# Editing a nanobody against a DUF7674 family protein

The target is a DUF7674 family protein from Lysobacter, and the sequence used here may represent a single domain of it.

Target sequence: MNYDQAAMELASRVRRRFPEEASRTDLWLEERGSADLPQSGYLWIEAFAGRVTDAVRDRRSANVIELTGFFAVEYREGSAAVQHIIDVAFAENILFGIDADARRWAWPHIATAIRQLYAGIWGVPRP

The binding site is formed by helices and neighbouring loops, and the binder is a nanobody (VHH) of 113 residues.

Starting binder sequence: QVQLQESGGGLVQPGGSLRLSCAASGTIFSVSQLGWYRQAPGKERELVASIKFDGGTAYAESVEGRFTISRDNVKNTLYLQMNSLKPEDTAMYYCRDKFDDSWGQGTQVTVSS

Backbone model:
Amino acid sequence: MNYDQAAMELASRVRRRFPEEASRTDLWLEERGSADLPQSGYLWIEAFAGRVTDAVRDRRSANVIELTGFFAVEYREGSAAVQHIIDVAFAENILFGIDADARRWAWPHIATAIRQLYAGIWGVPRP
Amino acid sequence: QVQLQESGGGLVQPGGSLRLSCAASGTIFSVSQLGWYRQAPGKERELVASIKFDGGTAYAESVEGRFTISRDNVKNTLYLQMNSLKPEDTAMYYCRDKFDDSWGQGTQVTVSS
């Protein structure tokens, strides 16, 4: 099954809700050569998870809460396809490359549904 | 339509090494959409290693320090270098396209004395 349409539709909803973060995501991808690749909703959502990573690095708790909260609602209300994309593209990647202290700080600010997905992939961040 | 072909599995003694390859053909957006998974007998499939579009890597705790994921974007190929193999690493190893939720046929790795 190809989930790309669901990912593209999810990306459209994310762009409408978070236009500044979406623009930064577009730029991030463009700087890394995305213009030479076919469009991919999966790749875009994976890249967008980096906006959570940025907020964690900067200790911006309100952004972590708001971003992960949006995806938690999408997960709860979404189709199996949307749930799949949130799991493998977003939740897997929100703390990528973040040091242990930052992960511990972030954990209580991440929406519960997203924490559960992350923990199912990587485990609960160690103290 | 994406086709995934794993290779490189085999029988090896504890402490040995193997290098797995996953060649992707058809429409693929980026090798980073691929990941290495494994399934031991009687267990569910689990993520072993992934690599992001920007080259960042992540590993399951059970293999970190022993396995290395890498990619060749020109050949659309994903690799898994497995060192210091243990009997617990015995499993069918799969390449998965996370984008399409499709799986290769798998390559068997058996670690036994």
């Amino acid at each position: 099954m190809n989930y790309d349409q669901a990912a593209m539709e999810l990306a459209s909803r994310v762009r409408r809700r978070f236009p500044e973060e979406a623009s930064r995501t577009d730029l991030w991808l463009e700087e890394r050569g995305s213009a030479d690749l076919p469009q991919s909703g999966y790749l875009w959502i994976e890249a967008f998870a980096g906006r959570v990573t940025d907020a964690v690095r900067d200790r911006r708790s309100a952004n972590v809460i708001e971003l992960t909260g949006f995806f938690a609602v999408e997960y709860r209300e979404g189709s199996a396809a949307v749930q799949h994309i949130i799991d493998v593209a977003f939740a897997e990647n929100i703390l990528f490359g973040i040091d242990a202290d930052a992960r511990r700080w972030a954990w209580p600010h991440i929406a519960t549904a997203i924490r559960q997905l992350y923990a199912g992939i990587w485990g609960v961040p160690r103290p | 339509q994406v086709q995934l072909q794993e290779s490189g599995g085999g029988l090896v003694q504890p402490g040995g090494s193997l290098r797995l390859s996953c060649a992707a053909s058809g429409t693929i957006f980026s090798v980073s959409q691929l990941g290495w998974y494994r399934q031991a007998p009687g267990k569910e499939r689990e993520l072993v290693a992934s690599i992001k579009f920007d080259g960042g890597t992540a590993y399951a705790e059970s293999v970190e320090g022993r396995f290395t994921i890498s990619r060749d974007n020109v050949k659309n190929t994903l690799y898994l270098q497995m060192n210091s193999l243990k009997p617990e690493d015995t499993a069918m190893y799969y390449c998965r396209d996370k984008f399409d939720d499709s799986w290769g046929q798998g390559t068997q790795v058996t670690v036994s004395s």

Numbering is sequential along each chain and follows no antibody scheme. The target's helices present aromatic residues such as Trp28, Tyr42 and Trp122 alongside the acidic Asp4, Glu46 and Glu92, while its loops contribute Leu37 through Ser40, Phe96 and Arg126. All structures and outcomes below are computed predictions, untested by experiment. Each round edits the running best, which is replaced only when a variant improves on it.

## Round 1: Asp54Thr

Introduced into the binder, Asp54Thr lowers the predicted affinity. Either side chain at this CDR2 position rests against target Trp28, but the neighbouring binder Phe53 loses contact with target Trp28 and Leu29, and binder Gln33 leaves target Tyr42. The cost may therefore be indirect, and the starting design remains the running best.

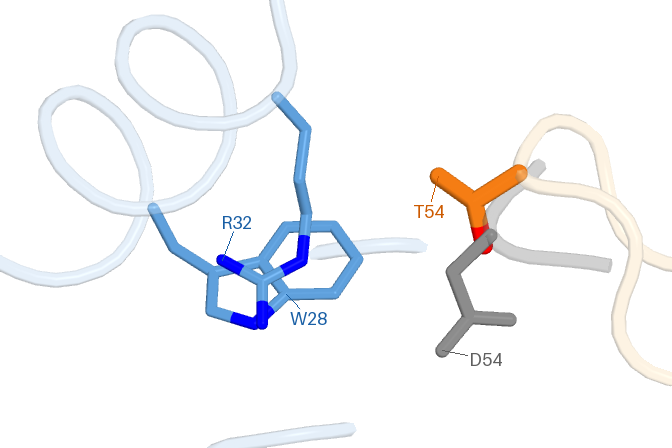
Asp54Thr, with the old side chain in gray, the new one in orange, and target Trp28 and Arg32 in blue. The close-ups each come from a single predicted structure, whose polar contacts are dashed; the description keeps to bonds found in a majority of the models.

## Round 2: Lys52Asn

Carrying Lys52Asn, the modelled complex appears less stable than the running best. This CDR2 residue still meets target Phe96, and nearby binder residues even gain contacts, so the contacts do not explain the decline. Lysine's length or positive charge may matter.

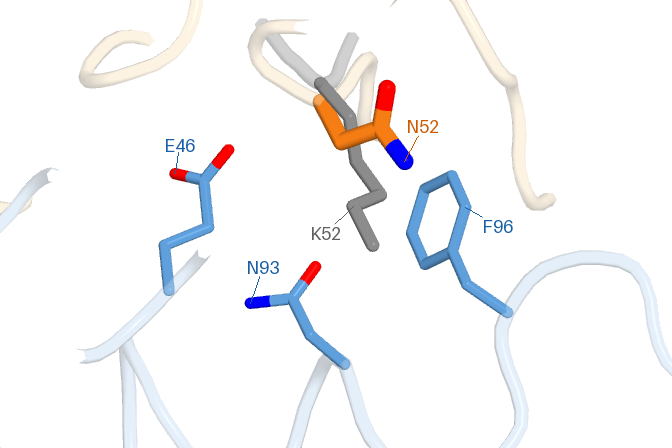
Lys52Asn beside target Glu46, Asn93 and Phe96.

## Round 3: Tyr59Phe

According to the prediction, Tyr59Phe makes the binder no better or worse at holding the target. Both rings only graze target Trp122 from CDR2, which suggests that the hydroxyl contributes little. Tyrosine is retained.

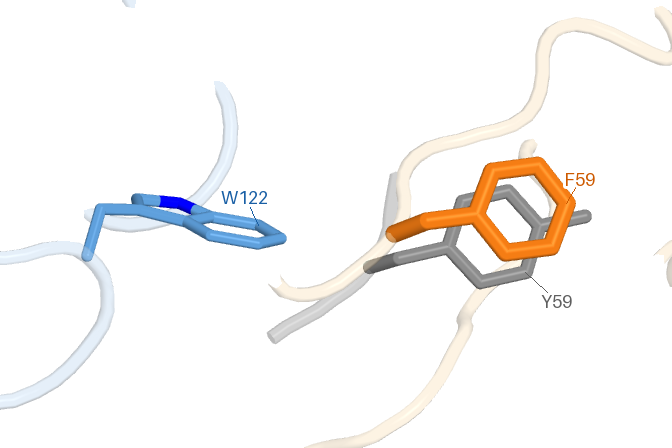
Tyr59Phe near target Trp122.

## Round 4: Val31Ile

If Val31Ile is tested, it is expected to come out ahead of the running best. Neither side chain makes a lasting target contact from this CDR1 position, and binder Gln33 loses its packing against target Tyr42. The contacts leave the gain unexplained, but Ile31 is carried forward.

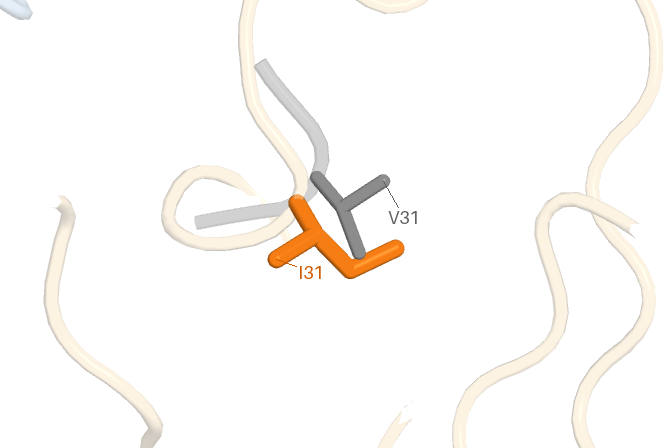
Val31Ile, with no target residue close enough to be drawn.

## Round 5: Phe99Arg

Variant Phe99Arg, modelled against the target, shows a gain in affinity. Arginine lies against target Tyr42, as phenylalanine does at this CDR3 position. Elsewhere, binder Ile31 reaches target Pro38, and binder Gln33 forms hydrogen bonds to target Tyr42 and Glu92. A long cationic side chain plausibly preserves packing while suiting a site with several acidic residues. Arg99 joins the running best.

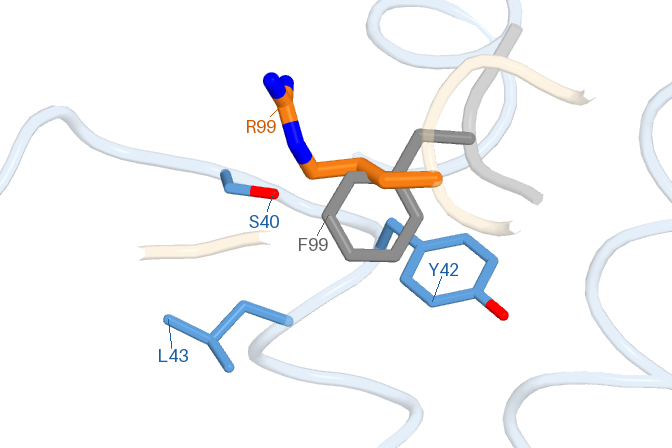
Phe99Arg with target Ser40, Tyr42 and Leu43.

## Round 6: Arg99Tyr

The takeaway for Arg99Tyr is that predicted binding deteriorates. Contact with target Tyr42 persists, but hydrogen bonds are lost between binder Gln33 and target Tyr42, and between the backbone of binder Lys98 and target His84. New contacts, including a salt bridge from binder Glu61 to target Arg103, apparently do not compensate. Arginine, favored over both aromatic residues, stays.

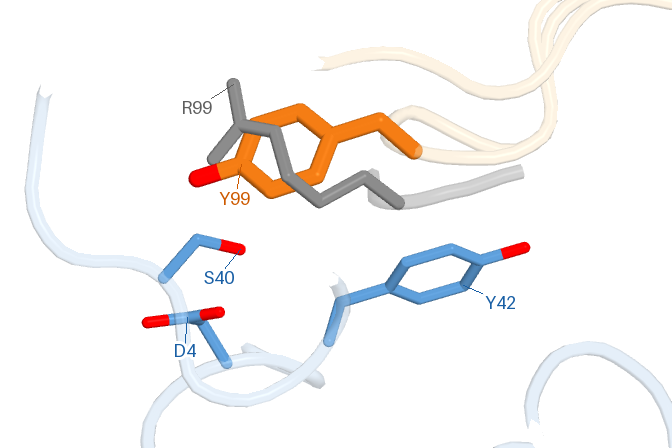
Arg99Tyr with target Asp4, Ser40 and Tyr42.

## Round 7: Lys98Leu

Placed in the binder, Lys98Leu severely compromises the predicted affinity. This CDR3 lysine touches target Val88, forms a salt bridge with target Glu92 and makes a backbone hydrogen bond to target His84. Leucine keeps only the Val88 contact, suggesting that hydrophobic packing cannot replace the polar interactions.

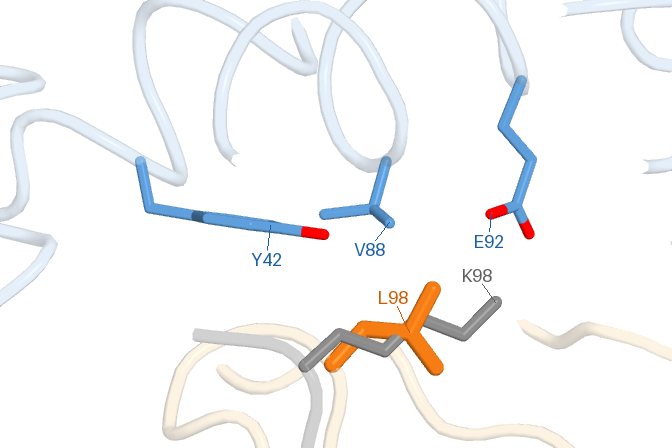
Lys98Leu among target Tyr42, Val88 and Glu92.

## Round 8: Gly56Asn

With Gly56Asn, the computed complex appears far less stable than the running best. Glycine scarcely reaches target Phe96, whereas asparagine presses against it, so an added contact accompanies a large loss. The side chain may crowd the interface, or CDR2 may need a backbone conformation that glycine adopts more easily.

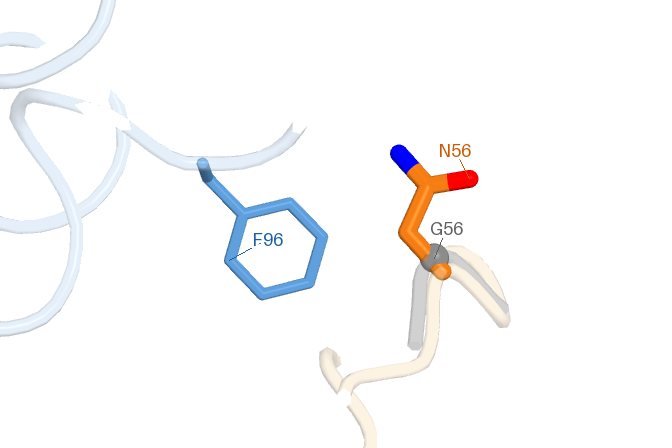
Gly56Asn next to target Phe96.

## Round 9: Asp54Gln

The prediction is that Asp54Gln makes the binder much worse at holding the target. In the running best, aspartate forms a salt bridge with target Arg32; glutamine instead packs against that residue and hydrogen-bonds to its backbone. Binder Ile31 loses target Pro38, although binder Arg99 gains a salt bridge with target Asp4. Since threonine also falls short, the negative charge may be useful here.

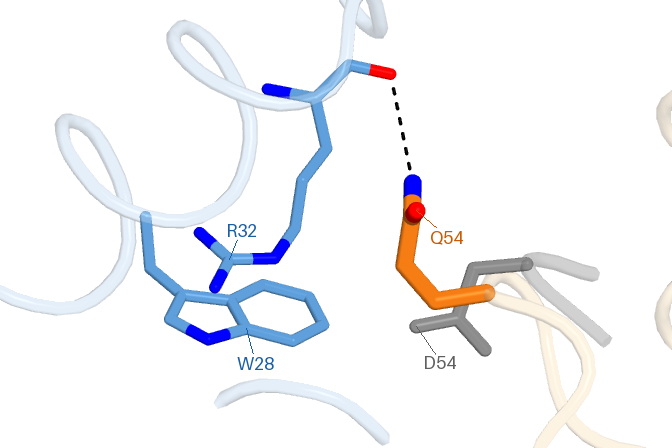
Asp54Gln beside target Trp28 and Arg32.

## Round 10: Gln33Gly

If tested, Gln33Gly is predicted to finish far ahead of the running best. Glycine gives up this CDR1 glutamine's hydrogen bonds to target Tyr42 and Glu92, and only brushes target Tyr42 and Glu46. In exchange, binder Ile31 gains packing and a backbone hydrogen bond with target Ser40, and the backbone of binder Phe53 bonds to target Glu46. Removing the side chain may let the surrounding loops settle more favorably against the target. Gly33 is carried forward.

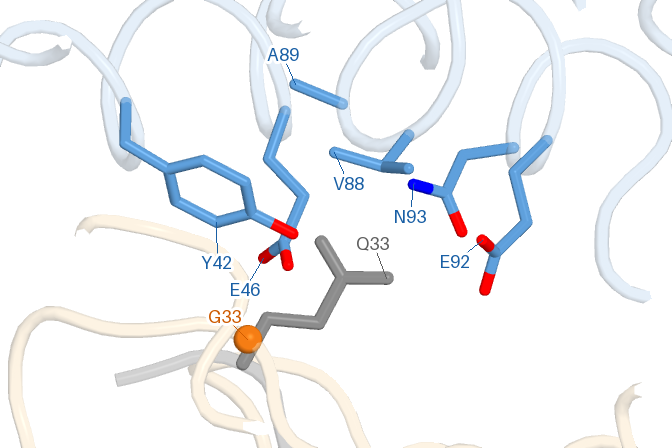
Gln33Gly with target residues including Tyr42, Glu46 and Glu92.

## Round 11: Ser50Ala

Variant Ser50Ala shows a large loss in computed affinity. The serine in CDR2 hydrogen-bonds to target Glu92, which alanine, lacking a hydroxyl, hardly contacts. Binder Ile31 also loses target Ser40, and binder Lys52 loses target Asn93. So large an effect from one hydroxyl suggests that its bond helps position the interface.

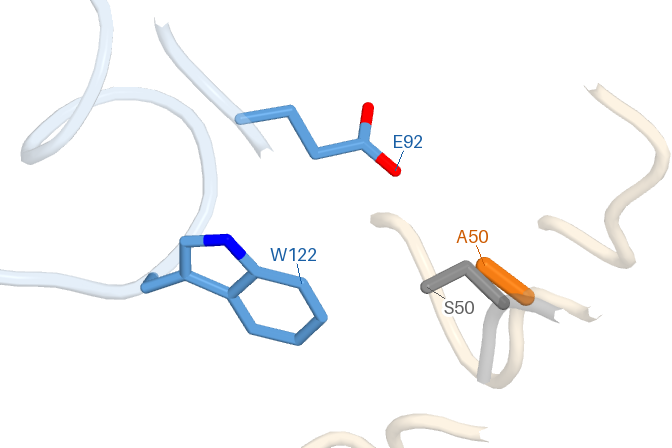
Ser50Ala with target Glu92 and Trp122.

## Round 12: Arg99Met

For Arg99Met, the conclusion is that predicted binding weakens. In the current running best, arginine packs against target Asp4, Ser40 and Tyr42, with a salt bridge to the first and a hydrogen bond to the second. Methionine retains only the Tyr42 contact. Together with the aromatic variants, this points to the charged guanidinium group as arginine's advantage.

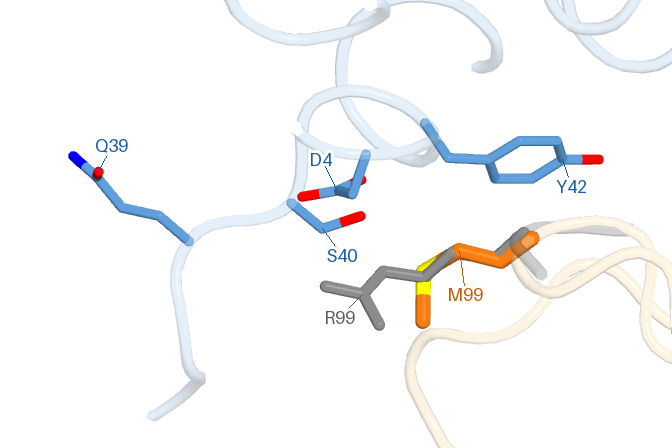
Arg99Met with target Asp4, Gln39, Ser40 and Tyr42.

## Round 13: Lys52Arg

Introduced into the binder, Lys52Arg roughly conserves the predicted affinity. Arginine maintains contact with target Glu46 and Phe96 while losing target Asn93. Given the decline with asparagine, the position appears to favor a long, positive side chain of either kind. Lysine is kept.

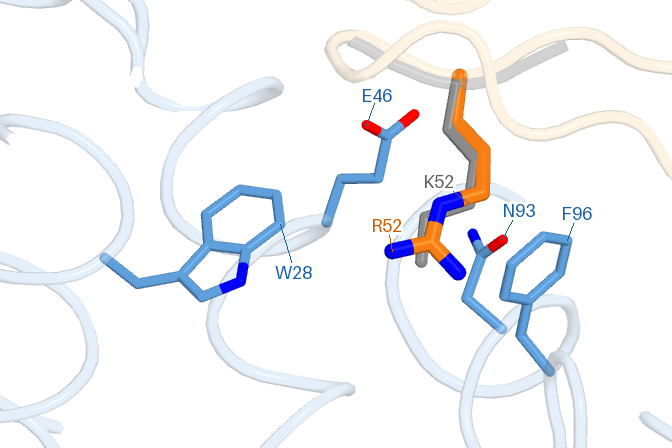
Lys52Arg among target Trp28, Glu46, Asn93 and Phe96.

## Round 14: Phe53Met

Carrying Phe53Met, the modelled complex appears less stable than the running best. The CDR2 phenylalanine nestles among target Trp28, Leu29, Arg32, Leu37 and Leu43, and its backbone hydrogen-bonds to target Glu46. Methionine keeps only Leu37 and Leu43, probably because a slender chain cannot cover the same surface as a ring.

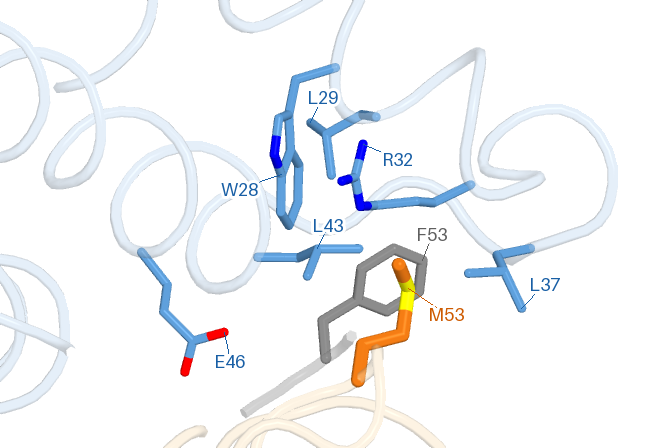
Phe53Met among target Trp28, Leu29, Arg32, Leu37, Leu43 and Glu46.

## Round 15: Tyr59Gly

According to the prediction, Tyr59Gly leaves the binder's hold on the target about the same. Contact with target Trp122 is marginal before and after, so even the whole ring appears to add little to the interface. The running best keeps tyrosine.

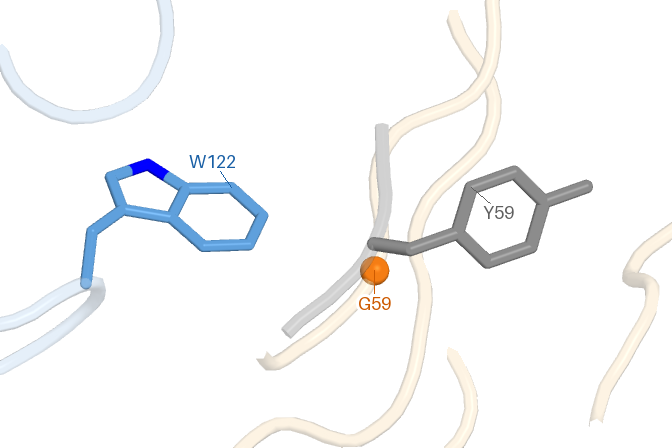
Tyr59Gly near target Trp122.

## Round 16: Phe53Leu

In a test, Phe53Leu would be expected to fall behind the running best. Like methionine, leucine reaches target Leu37 and Leu43 but misses Trp28, Leu29 and Arg32, and the backbone bond to target Glu46 disappears. Hydrophobicity alone seems insufficient in this pocket.

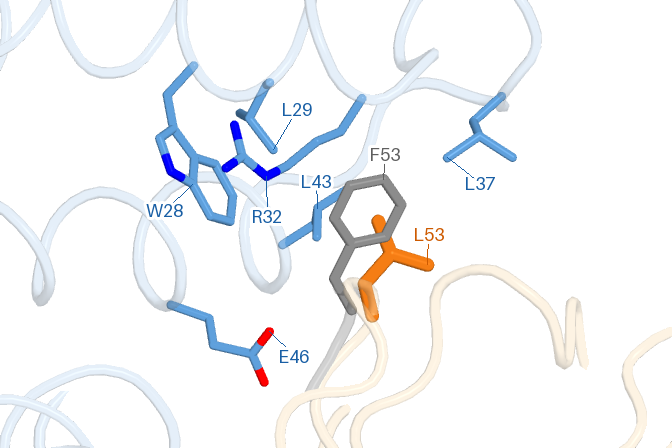
Phe53Leu with target residues including Trp28, Leu37 and Leu43.

## Round 17: Phe53Glu

Variant Phe53Glu, modelled against the target, shows a large loss in affinity. Glutamate retains target Leu37 and Leu43, just as methionine and leucine do, yet fares worse. The additional penalty plausibly comes from placing a carboxylate among hydrophobic residues and near target Glu46.

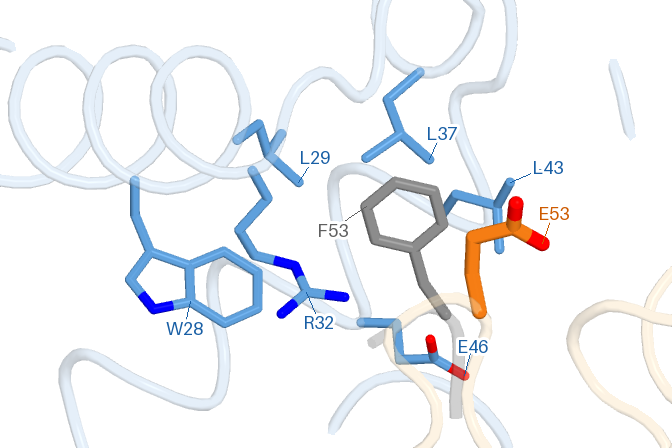
Phe53Glu with target residues including Leu37, Leu43 and Glu46.

## Round 18: Ser32Asp

The upshot of Ser32Asp is that predicted binding deteriorates. Serine in CDR1 only skims target Tyr42, whereas aspartate brings a negative charge close to target Glu46. Repulsion may shift the loop, since binder Ile31 loses its contacts with target Leu37 and Pro38 and its backbone bond to target Ser40.

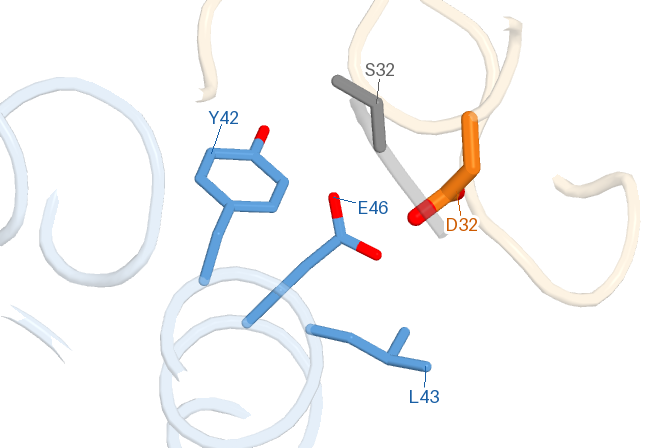
Ser32Asp beside target Tyr42, Leu43 and Glu46.

## Round 19: Phe53Gln

Placed in the binder, Phe53Gln reduces the predicted affinity. Glutamine preserves the backbone hydrogen bond to target Glu46 but packs only against target Leu43. The loss is milder than with glutamate, consistent with one penalty for removing the ring and another for adding negative charge. Phenylalanine stays.

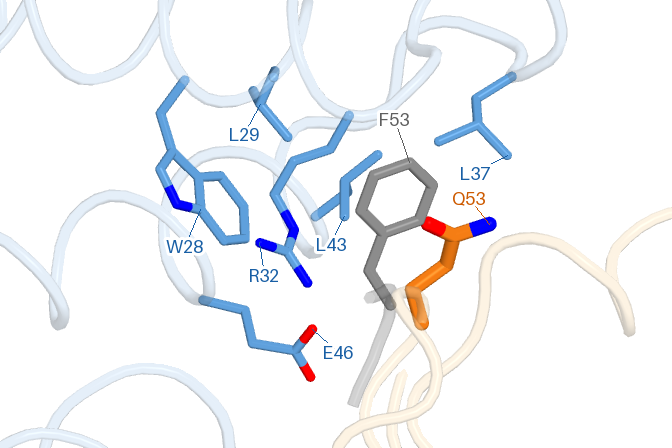
Phe53Gln with target residues including Trp28, Leu43 and Glu46.

## The final design and what the target favors

The best design overall is Val31Ile/Gln33Gly/Phe99Arg. It is predicted to bind far better than the starting nanobody, and its interface is modelled with confidence.

Final binder sequence: QVQLQESGGGLVQPGGSLRLSCAASGTIFSISGLGWYRQAPGKERELVASIKFDGGTAYAESVEGRFTISRDNVKNTLYLQMNSLKPEDTAMYYCRDKRDDSWGQGTQVTVSS

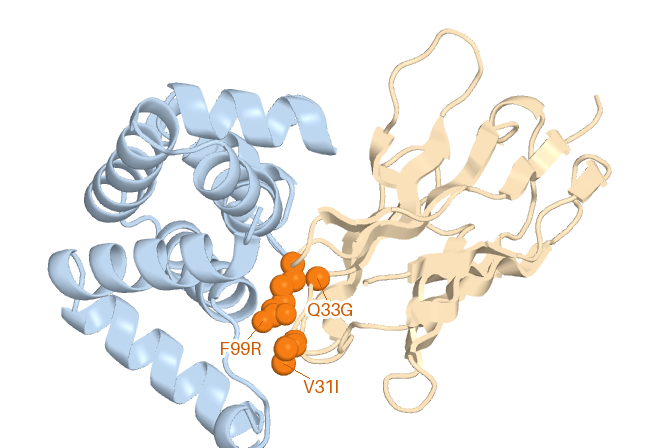
The final complex, with the target in pale blue, the binder in pale orange and the side chains that differ from the start as orange spheres.

The predictions favor a binder that fills the hydrophobic pocket and complements the acidic residues of the site. Binder position 53 is best served, among the residues tried, by phenylalanine, which spans target Trp28, Leu29, Leu37 and Leu43. Target Glu92 favors both the hydroxyl of binder Ser50 and the charge of binder Lys98. Binder Arg99 pairs with target Asp4, and either lysine or arginine suits binder position 52, beside target Glu46 and Phe96.

Elsewhere in the binder, the predictions favor isoleucine at 31, aspartate at 54 and glycine at 33 and 56, where the larger residues tried add direct contacts yet fare much worse. Position 59 tolerates both replacements tried. The changes to avoid, on these predictions, are adding negative charge at 32 or 53, removing the ring at 53 or the hydroxyl at 50, and neutralizing the charges at 52, 54, 98 or 99.